# Fitting an antibody to the aromatic and charged surface of a plasmid stabilization protein

Aromatic rings are best buried, whereas charged groups need water or a complementary partner. This site on a plasmid stabilization protein set both kinds side by side, so the binder, an antibody Fv, had to cover hydrophobic surface without stranding the charges around it.

Target sequence: MEKDRFNEKFVCLSQENLKAEILSIEKHIPLFKNDIKKIKDKNILLRILWVMFEIEDDYTKGAMKKSDLRGIRTYKFYIDTIYYRLAYYAVEDKKDISIVFLSIEKREDIYDKLKIYFSKKKTLLKEIKKYGL

Starting design: VH: EVQLVESGGGLVQPGGSLRLSCAASGFRRRIREIHWVRQAPGKGLEWVASIFTIISDTSYADSVKGRFTISADTSKNTAYLQMNSLRAEDTAVYYCARLRRTFSEYSDTPTSEYFDYWGQGTLVTVSS VL: DIQMTQSPSSLSASVGDRVTITCRASQSISSRLAWYQQKPGKAPKLLIYSASTLYSGVPSRFSGSRSGTDFTLTISSLQPEDFATYYCQQSYSDLFTFGQGTKVEIK

The predicted pose of the binder on its target:
């Protein structure tokens, strides 16, 4: 089996450079920034970066939540058999798409995590929904 | 809308130089990977060069290596192809194209790479 | 270098015909192959990626398949607007290569 040439291109990037790229892609809330800061594995950071690129190209790839977190989408993916969910809010206003990245989590309870977070930050949730932040 | 627009083509003598530009607009983020693909009159497509802007990684076809240089200015969302020591066989329409990579849910590696957006092309004619 | 050999180099067919174009890779490329359509004076347009995945907005009469290193583009019922040249492209190597093209002419 040949080595993955794609990941080899990024050998020279540091964790810090990958995190900086991830945090520069789109708007995000502090929870997402903190989640990214905790990740030390460059392969996980690289995969997250490319998942975010895929979401930018097609925001409908993530499944939409129907309950009290309506409008939030999650994109599911694996890295080395570990299951991740990336949560984001997306709104389409005619020709424009606004995306706000919310959280990344490898546990099944990403929605509960977000419910708790927004229960204490209701103003931020309103701003995300109104402006796409 | 997403657009790629090439410019800088023209008539040049053998041994001369030209600089092509590929301006990108309507992308949500800065261009991440741009390729140049050329087509000689009446011939097929030939890949020329690529740049992956995050790490400034470049690749060149053997036919242009040492003579052409691809670069990017991410602040202007523009890629460039500097063409030196031009030869008659470099006569072609030059397209810039954005490369997109897809991943399966279960893979850390791309499952395909493809050019989803192409410019209209710019003609380069190398003749004495 | 990975060589992509397309066949036939040209073909003539009638509206409604089923058309099949083949591209063979000189080595295994997994499913890292795309198909493009190019009309005279225009840039190429993506039809198929990942060997068999239809690009958004492309008519369902186009399909792609893979068998080992052989890749096939099929047009199930040729339409007048399908008069064009078709190219395959491998992306397994950093040095991308295209097939030489197949010109489809309407009888």
């Amino acid at each position: 089996m040949e080595k993955d040439r794609f990941n080899e291109k990024f050998v020279c990037l540091s964790q810090e450079n990958l995190k900086a790229e991830i945090l520069s892609i789109e708007k995000h809330i502090p929870l997402f920034k903190n989640d990214i800061k905790k990740i030390k594995d460059k392969n996980i950071l690289l995969r997250i970066l490319w998942v975010m690129f895929e979401i930018e190209d097609d925001y409908t790839k993530g499944a939409m939540k129907k309950s009290d977190l309506r409008g939030i989408r999650t994109y599911k993916f694996y890295i080395d058999t570990i299951y991740y969910r990336l949560a984001y809010y997306a709104v389409e206003d005619k020709k424009d798409i606004s995306i706000v990245f919310l959280s990344i989590e490898k546990r099944e309870d990403i929605y509960d995590k977000l419910k708790i977070y927004f229960s204490k930050k209701k103003t931020l949730l309103k701003e995300i929904k109104k402006y796409g932040l | 809308e997403v657009q790629l627009v090439e410019s800088g083509g023209g008539l040049v003598q053998p041994g001369g130089s030209l600089r092509l530009s590929c301006a990108a607009s309507g992308f949500r983020r800065r261009i991440r990977e741009i390729h140049w693909v050329r087509q000689a009159p009446g011939k097929g497509l030939e890949w020329v060069a690529s740049i992956f802007t995050i790490i400034s990684d470049t690749s060149y076809a053997d036919s242009v290596k040492g003579r052409f240089t691809i670069s990017a200015d991410t602040s202007k969302n523009t890629a460039y192809l500097q063409m030196n020591s031009l030869r008659a066989e470099d006569t072609a329409v030059y397209y810039c194209a954005r490369l997109r990579r897809t991943f399966s849910e279960y893979s850390d590696t791309p499952t395909s790479e493809y050019f989803d957006y192409w410019g209209q092309g710019t003609l380069v004619t190398v003749s004495s | 270098d990975i060589q992509m050999t397309q066949s036939p180099s040209s073909l003539s067919a009638s509206v409604g015909d089923r058309v099949t174009i083949t591209c063979r890779a000189s080595q295994s490329i997994s499913s890292r192959l795309a198909w493009y359509q190019q009309k005279p004076g225009k840039a190429p347009k993506l039809l198929i990626y990942s060997a068999s995945t239809l690009y958004s907005g492309v008519p369902s009469r186009f399909s792609g398949s893979r068998s080992g290193t052989d890749f096939t583009l099929t047009i199930s019922s040729l339409q007048p607007e399908d008069f064009a040249t078709y190219y395959c492209q491998q992306s397994y190597s950093d040095l991308f290569t295209f097939g030489q093209g197949t010109k489809v002419e309407i009888k």

All structures and binding outcomes here were predicted, with no affinity measurements behind them. Binder residues carry H: for the heavy chain or L: for the light chain, and target residues have no prefix. Numbering runs sequentially along each chain rather than by an antibody scheme. Each round began from the best design so far and was compared with it.

## Contacts at Lys9 and the aromatic helices

Round 1 introduced L:D94Y in CDR-L3 and was predicted to impair binding. L:Asp94 had formed a salt bridge with Lys9, which a neutral tyrosine could not reproduce. The variant could not be placed reliably on the target, so the lost charge pair was only a likely cause.

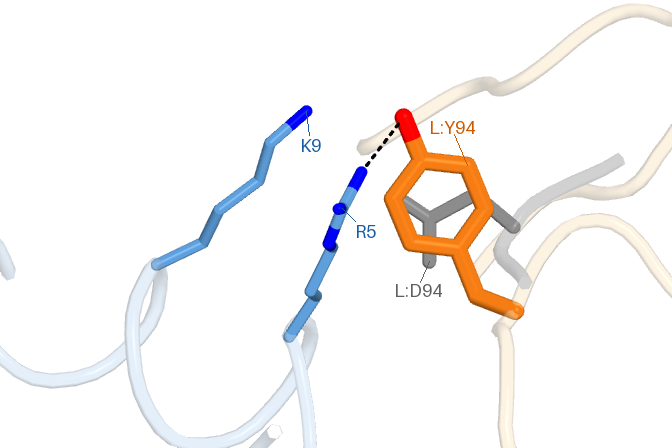
L:D94Y beside Arg5 and Lys9, with the old side chain gray, the new one orange and target residues blue. The close-ups each come from a single predicted structure, whose polar contacts are dashed; the text counts only contacts that most of the models share.

Round 2 combined H:R101V in CDR-H3 with L:D94M, and the predicted impairment was large. H:Arg101 had rested against Phe6 and Trp50, which a short valine might not reach, and methionine again removed the charge facing Lys9. No dependable arrangement emerged, and the two effects could not be separated.

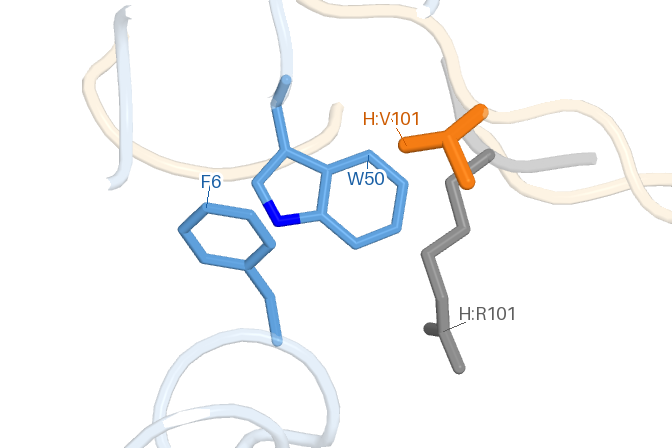
H:R101V with the target's Phe6 and Trp50.

In round 3, H:R32K in CDR-H1 and H:Y106D in CDR-H3 were together predicted to impair binding severely. H:Arg32 had lain against Phe53 while pairing with Glu56 and Asp57, and H:Tyr106 had leaned on Tyr78. The new contacts were uncertain, but lysine preserved a charge, whereas aspartate replaced a ring with a small acid.

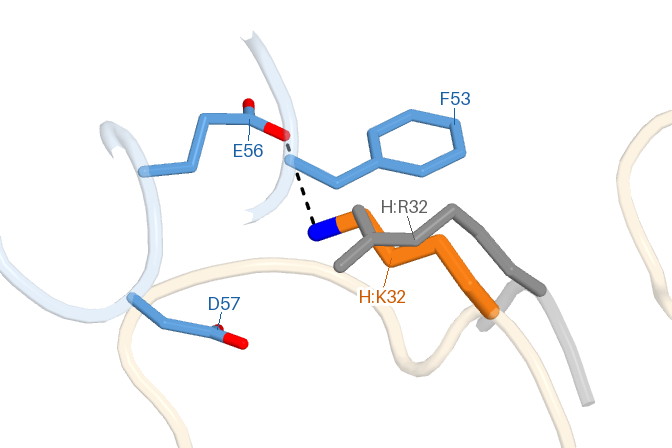
H:R32K near Phe53, Glu56 and Asp57.

Round 4 tested H:R32K alone, and predicted binding was essentially unchanged. Lysine retained the Phe53 contact and the Glu56 salt bridge but let go of Asp57. This pointed to H:Y106D as the likelier source of the previous loss, perhaps through removal of the aromatic contact with Tyr78. The starting design remained the best so far.

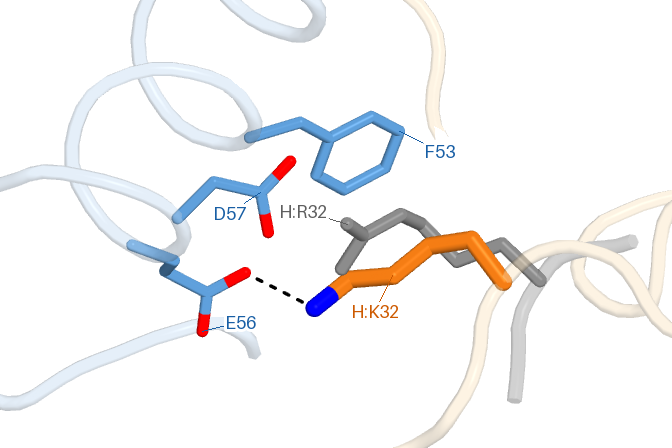
H:R32K shown with Phe53, Glu56 and Asp57.

## The target's N-terminus and the CDR-H3 loop

Round 5 made L:R32Y in CDR-L1, which was predicted to improve binding greatly. The arginine had held no consistent contact, whereas tyrosine lay against Glu2 and Lys3 and hydrogen-bonded to the Lys3 backbone. A ring with a hydroxyl probably suited this segment because it could cover the hydrocarbon parts of charged side chains while satisfying a polar group. Although the salt bridge from H:Arg30 to Glu21 disappeared, the mutation was carried forward.

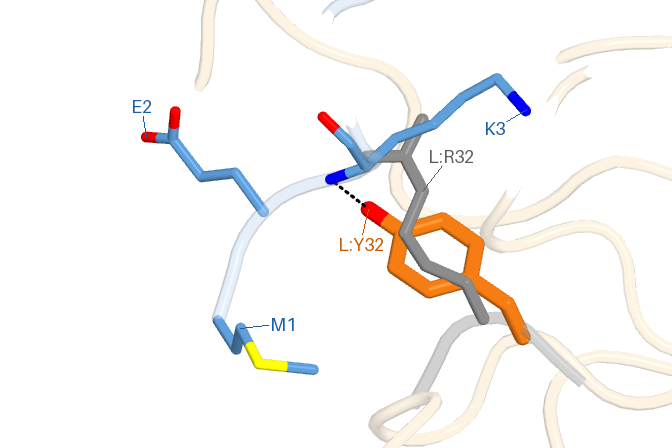
L:R32Y beside Met1, Glu2 and Lys3.

Round 6 paired H:T109G in CDR-H3 with the reversion L:Y32R and was predicted to impair binding. H:Thr109 had contacted Glu2 and Phe6, but glycine merely grazed Asp4 and Asn7. The restored arginine only brushed Asp4, and the binder shifted. Losing the tyrosine's hold on Lys3 plausibly contributed, though the glycine's share was unknown.

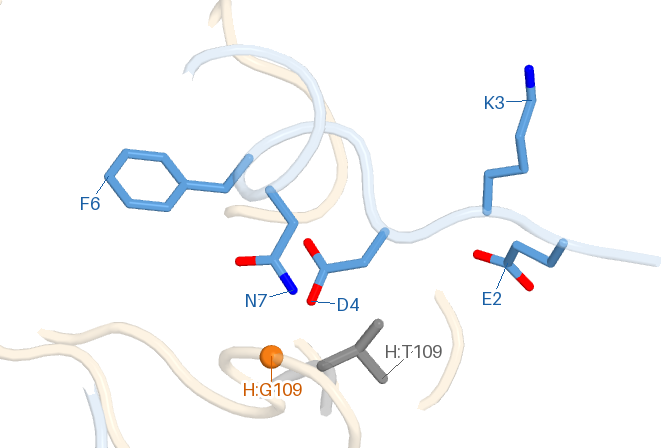
H:T109G with Glu2, Lys3, Asp4, Phe6 and Asn7.

The CDR-H3 mutations of round 7, H:R100K and H:P110L, were predicted to impair binding sharply. H:Arg100 had formed a salt bridge with Asp57, and H:Pro110 had sat against Lys3 and Phe6. The variant's position was unresolved. Lysine offered different hydrogen-bond geometry and leucine lacked proline's backbone constraint, so either might have mattered.

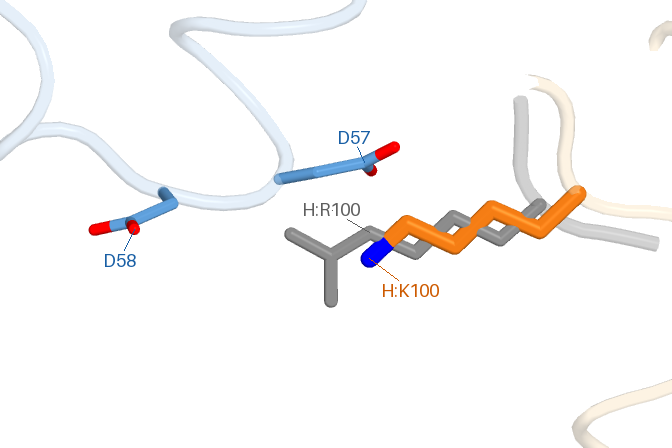
H:R100K near Asp57 and Asp58.

Round 8, L:Y92A in CDR-L3, left predicted binding about level and was not kept. The tyrosine had stretched along Met1 through Asp4, with a main-chain hydrogen bond to Asp4, while alanine only skimmed Glu2 and Lys3. New contacts elsewhere, including a hydrogen bond from H:Asp108 to Asn7, may have compensated. An extensive contact was thus not necessarily an essential one.

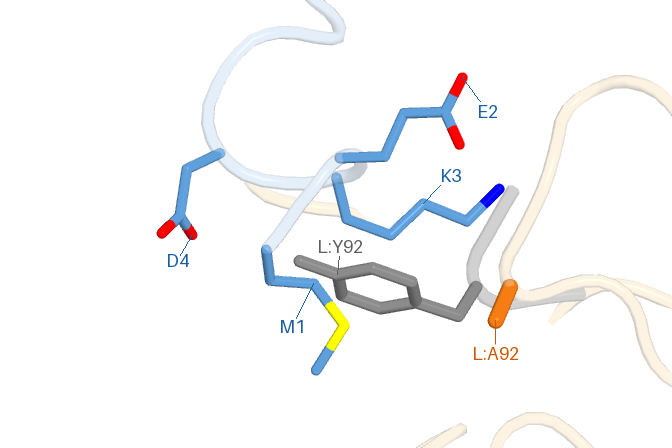
L:Y92A alongside Met1, Glu2, Lys3 and Asp4.

In round 9, H:P110A alone was predicted to impair binding greatly. Alanine kept no lasting contact where proline had met Lys3 and Phe6. The binder moved, H:Arg101 left Phe6, and H:Ile55 and H:Asp57 no longer rested on Lys9. Proline probably both supplied a hydrophobic surface and shaped the loop, and its loss could also have accounted for round 7.

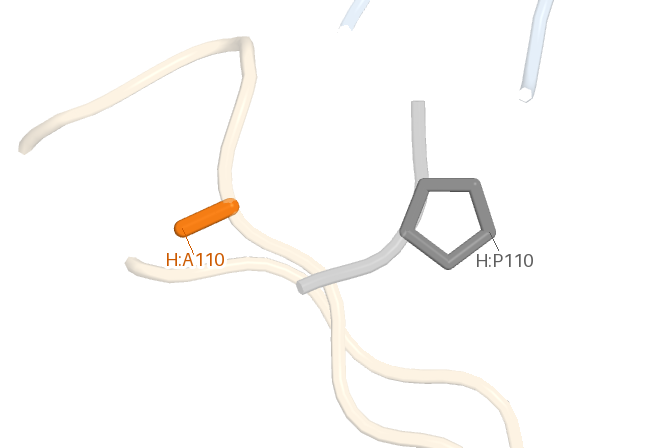
H:P110A, with the earlier binder superimposed on the new pose.

Round 10 brought H:S104N in CDR-H3, with no appreciable change in predicted binding. Both residues hydrogen-bonded to Arg47 through their backbone, which likely made the side chain secondary. Serine stayed.

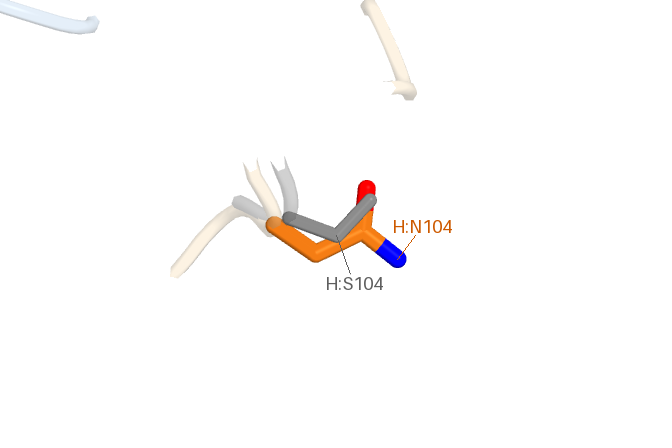
A close view of H:S104N.

## The Trp50 and Phe53 patch and the charged margins

Round 11 joined H:R32I in CDR-H1 to H:F52N in CDR-H2, and the pair was predicted to improve binding. Isoleucine gave up arginine's salt bridge with Glu56 but touched Trp50 as well as Phe53. Asparagine only grazed Phe10, where phenylalanine had covered Phe10 and Trp50. Nearby, H:Arg29 reached Phe53 while losing its Glu56 salt bridge, and H:Arg30 paired again with Glu21. The gain may have come from this redistribution, and neither mutation could be credited alone. Both entered the best design so far.

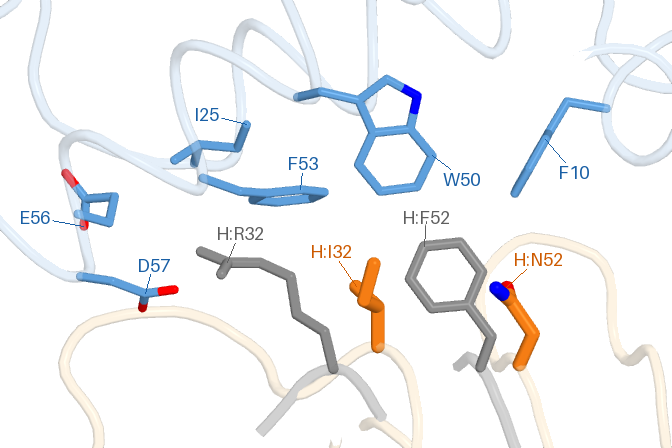
H:R32I and H:F52N among Phe10, Trp50, Phe53, Glu56 and Asp57.

With L:S93Y in CDR-L3, round 12 left predicted binding much as it was. Tyrosine settled against Glu2, which serine had scarcely reached, but extra coverage there apparently added little. The mutation was not retained.

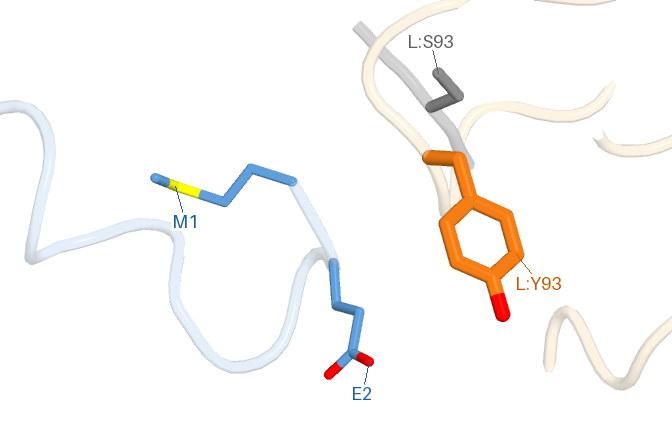
L:S93Y next to Met1 and Glu2.

Round 13 made H:R29G in CDR-H1 and was predicted to impair binding. Arginine had extended across Phe53, Glu56 and Asp57 and formed a salt bridge with Asp57, whereas glycine made only glancing contact with Glu56. A long side chain with a positive tip seemed well suited to this boundary between aromatic and acidic surface.

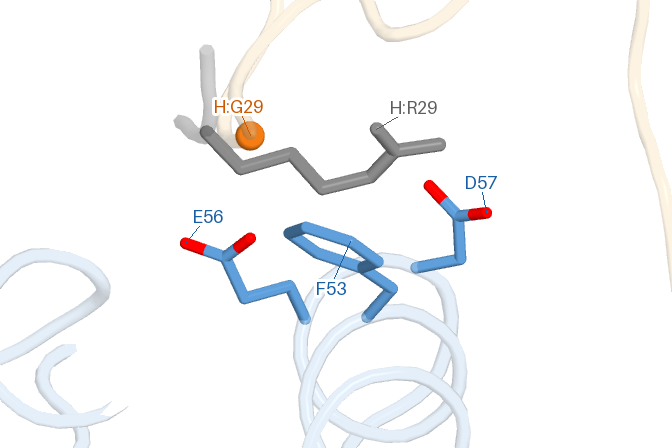
H:R29G with Phe53, Glu56 and Asp57.

For H:E113W in CDR-H3, the mutation of round 14, a large impairment of binding was predicted. H:Glu113 had formed a salt bridge with Lys3. Tryptophan removed the charge and added bulk, both plausible causes, but the modelled complex was too uncertain to show new contacts.

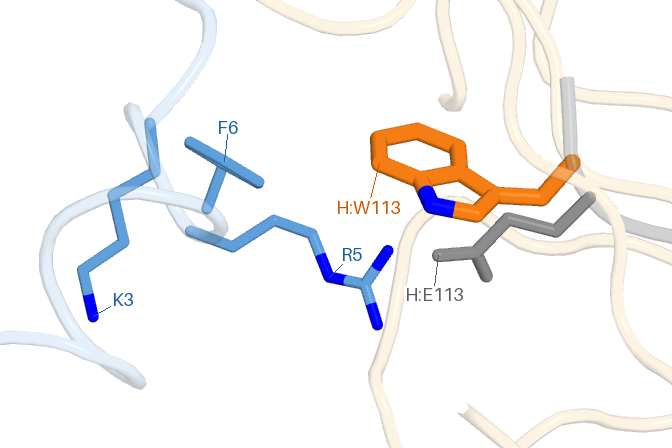
H:E113W near Lys3, Arg5 and Phe6.

Round 15 combined H:I54V in CDR-H2 with H:E113L and was predicted to impair binding heavily. H:Ile54 had nestled against Leu13 and Phe53, and the variant found no reliable placement. The shorter valine may have contributed, but another loss on removing H:Glu113 was consistent with Lys3 needing its acidic partner.

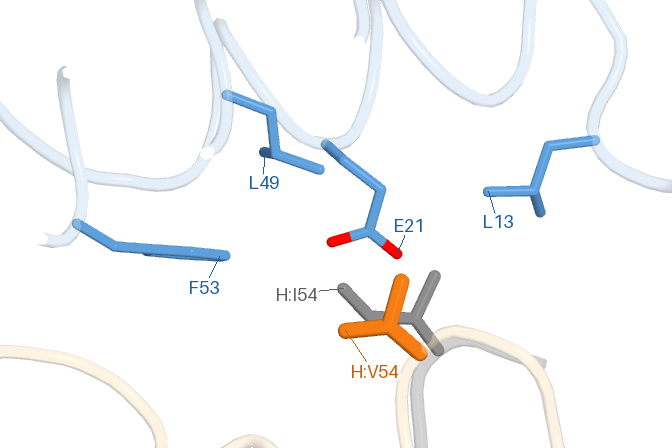
H:I54V with Leu13, Glu21, Leu49 and Phe53, the variant superimposed on the earlier design's pose.

Round 16 placed L:Y92E and L:S93R in CDR-L3, and predicted binding hardly moved. Glutamate only brushed Met1 through Lys3, where tyrosine had rested on Glu2. Arginine exchanged serine's faint Glu2 contact for one with Met1. These positions again appeared tolerant, and neither mutation was kept.

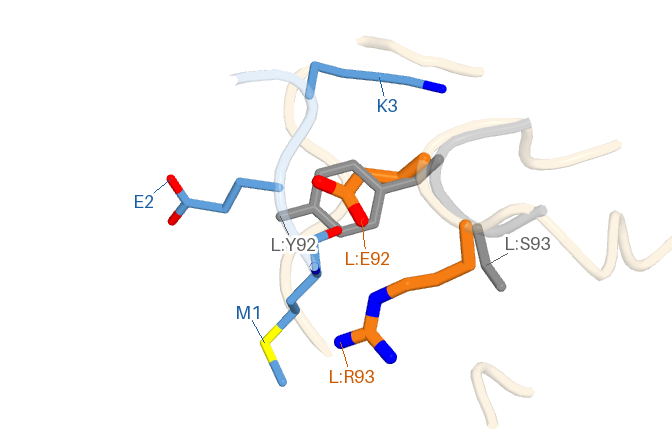
L:Y92E and L:S93R beside Met1, Glu2 and Lys3.

Round 17 made H:I32D in CDR-H1, which was predicted to improve binding. Aspartate kept isoleucine's contact with Phe53 but not with Trp50. Meanwhile H:Ile54 took up Trp50, H:Asn52 closed onto Phe10, and H:Glu113 settled against Lys3. The aspartate's own contact did not explain the gain, particularly with Glu56 and Asp57 nearby, though the adjustments around it might have. The mutation was kept.

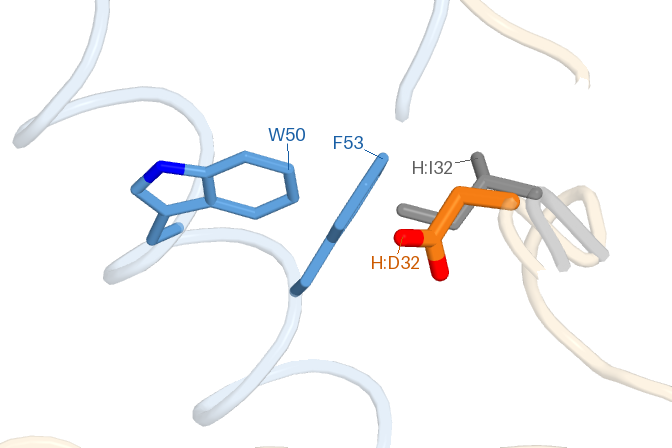
H:I32D with Trp50 and Phe53.

## The interface as a whole

The best design overall came from round 17 and was predicted to bind far better than the start. It carried L:R32Y, H:F52N and H:R32D, the last reached by way of isoleucine.

Final design: VH: EVQLVESGGGLVQPGGSLRLSCAASGFRRRIDEIHWVRQAPGKGLEWVASINTIISDTSYADSVKGRFTISADTSKNTAYLQMNSLRAEDTAVYYCARLRRTFSEYSDTPTSEYFDYWGQGTLVTVSS VL: DIQMTQSPSSLSASVGDRVTITCRASQSISSYLAWYQQKPGKAPKLLIYSASTLYSGVPSRFSGSRSGTDFTLTISSLQPEDFATYYCQQSYSDLFTFGQGTKVEIK

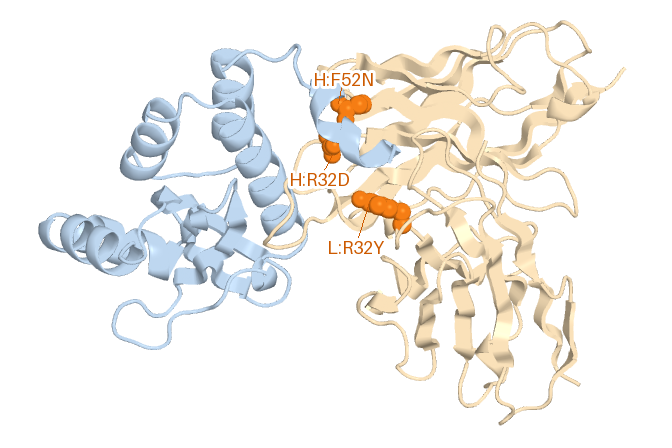
The whole final complex, with the target pale blue, the binder pale orange and side chains that differ from the start as orange spheres.

At the target's N-terminal end, the predictions favored a tyrosine, L:Tyr32, against Lys3, which gave the clearest gain from a single mutation. They also favored acids opposite the lysines, with H:Glu113 at Lys3 and L:Asp94 at Lys3 and Lys9. In CDR-H3 they favored the rigid H:Pro110 on Phe6 and, on less direct evidence, the aromatic H:Tyr106 on Tyr78.

Across the hydrophobic patch, the favored design laid H:Ile54, H:Ile55 and H:Phe103 over Phe6, Phe10, Leu13, Trp50 and Phe53, although none of those binder residues was mutated alone. The acidic margin was met by arginines, with the firmest support for H:Arg29 at Asp57. Positive charge was not needed everywhere along it, since the small H:Asp32 was preferred beside Phe53 in the company of H:Asn52.

H:Ser104, L:Tyr92 and L:Ser93 tolerated the replacements tried, without predicted benefit. The changes the predictions disfavored were replacing H:Pro110, stripping the side chain from H:Arg29, and exchanging the lysine-facing acids for aromatic or hydrophobic residues.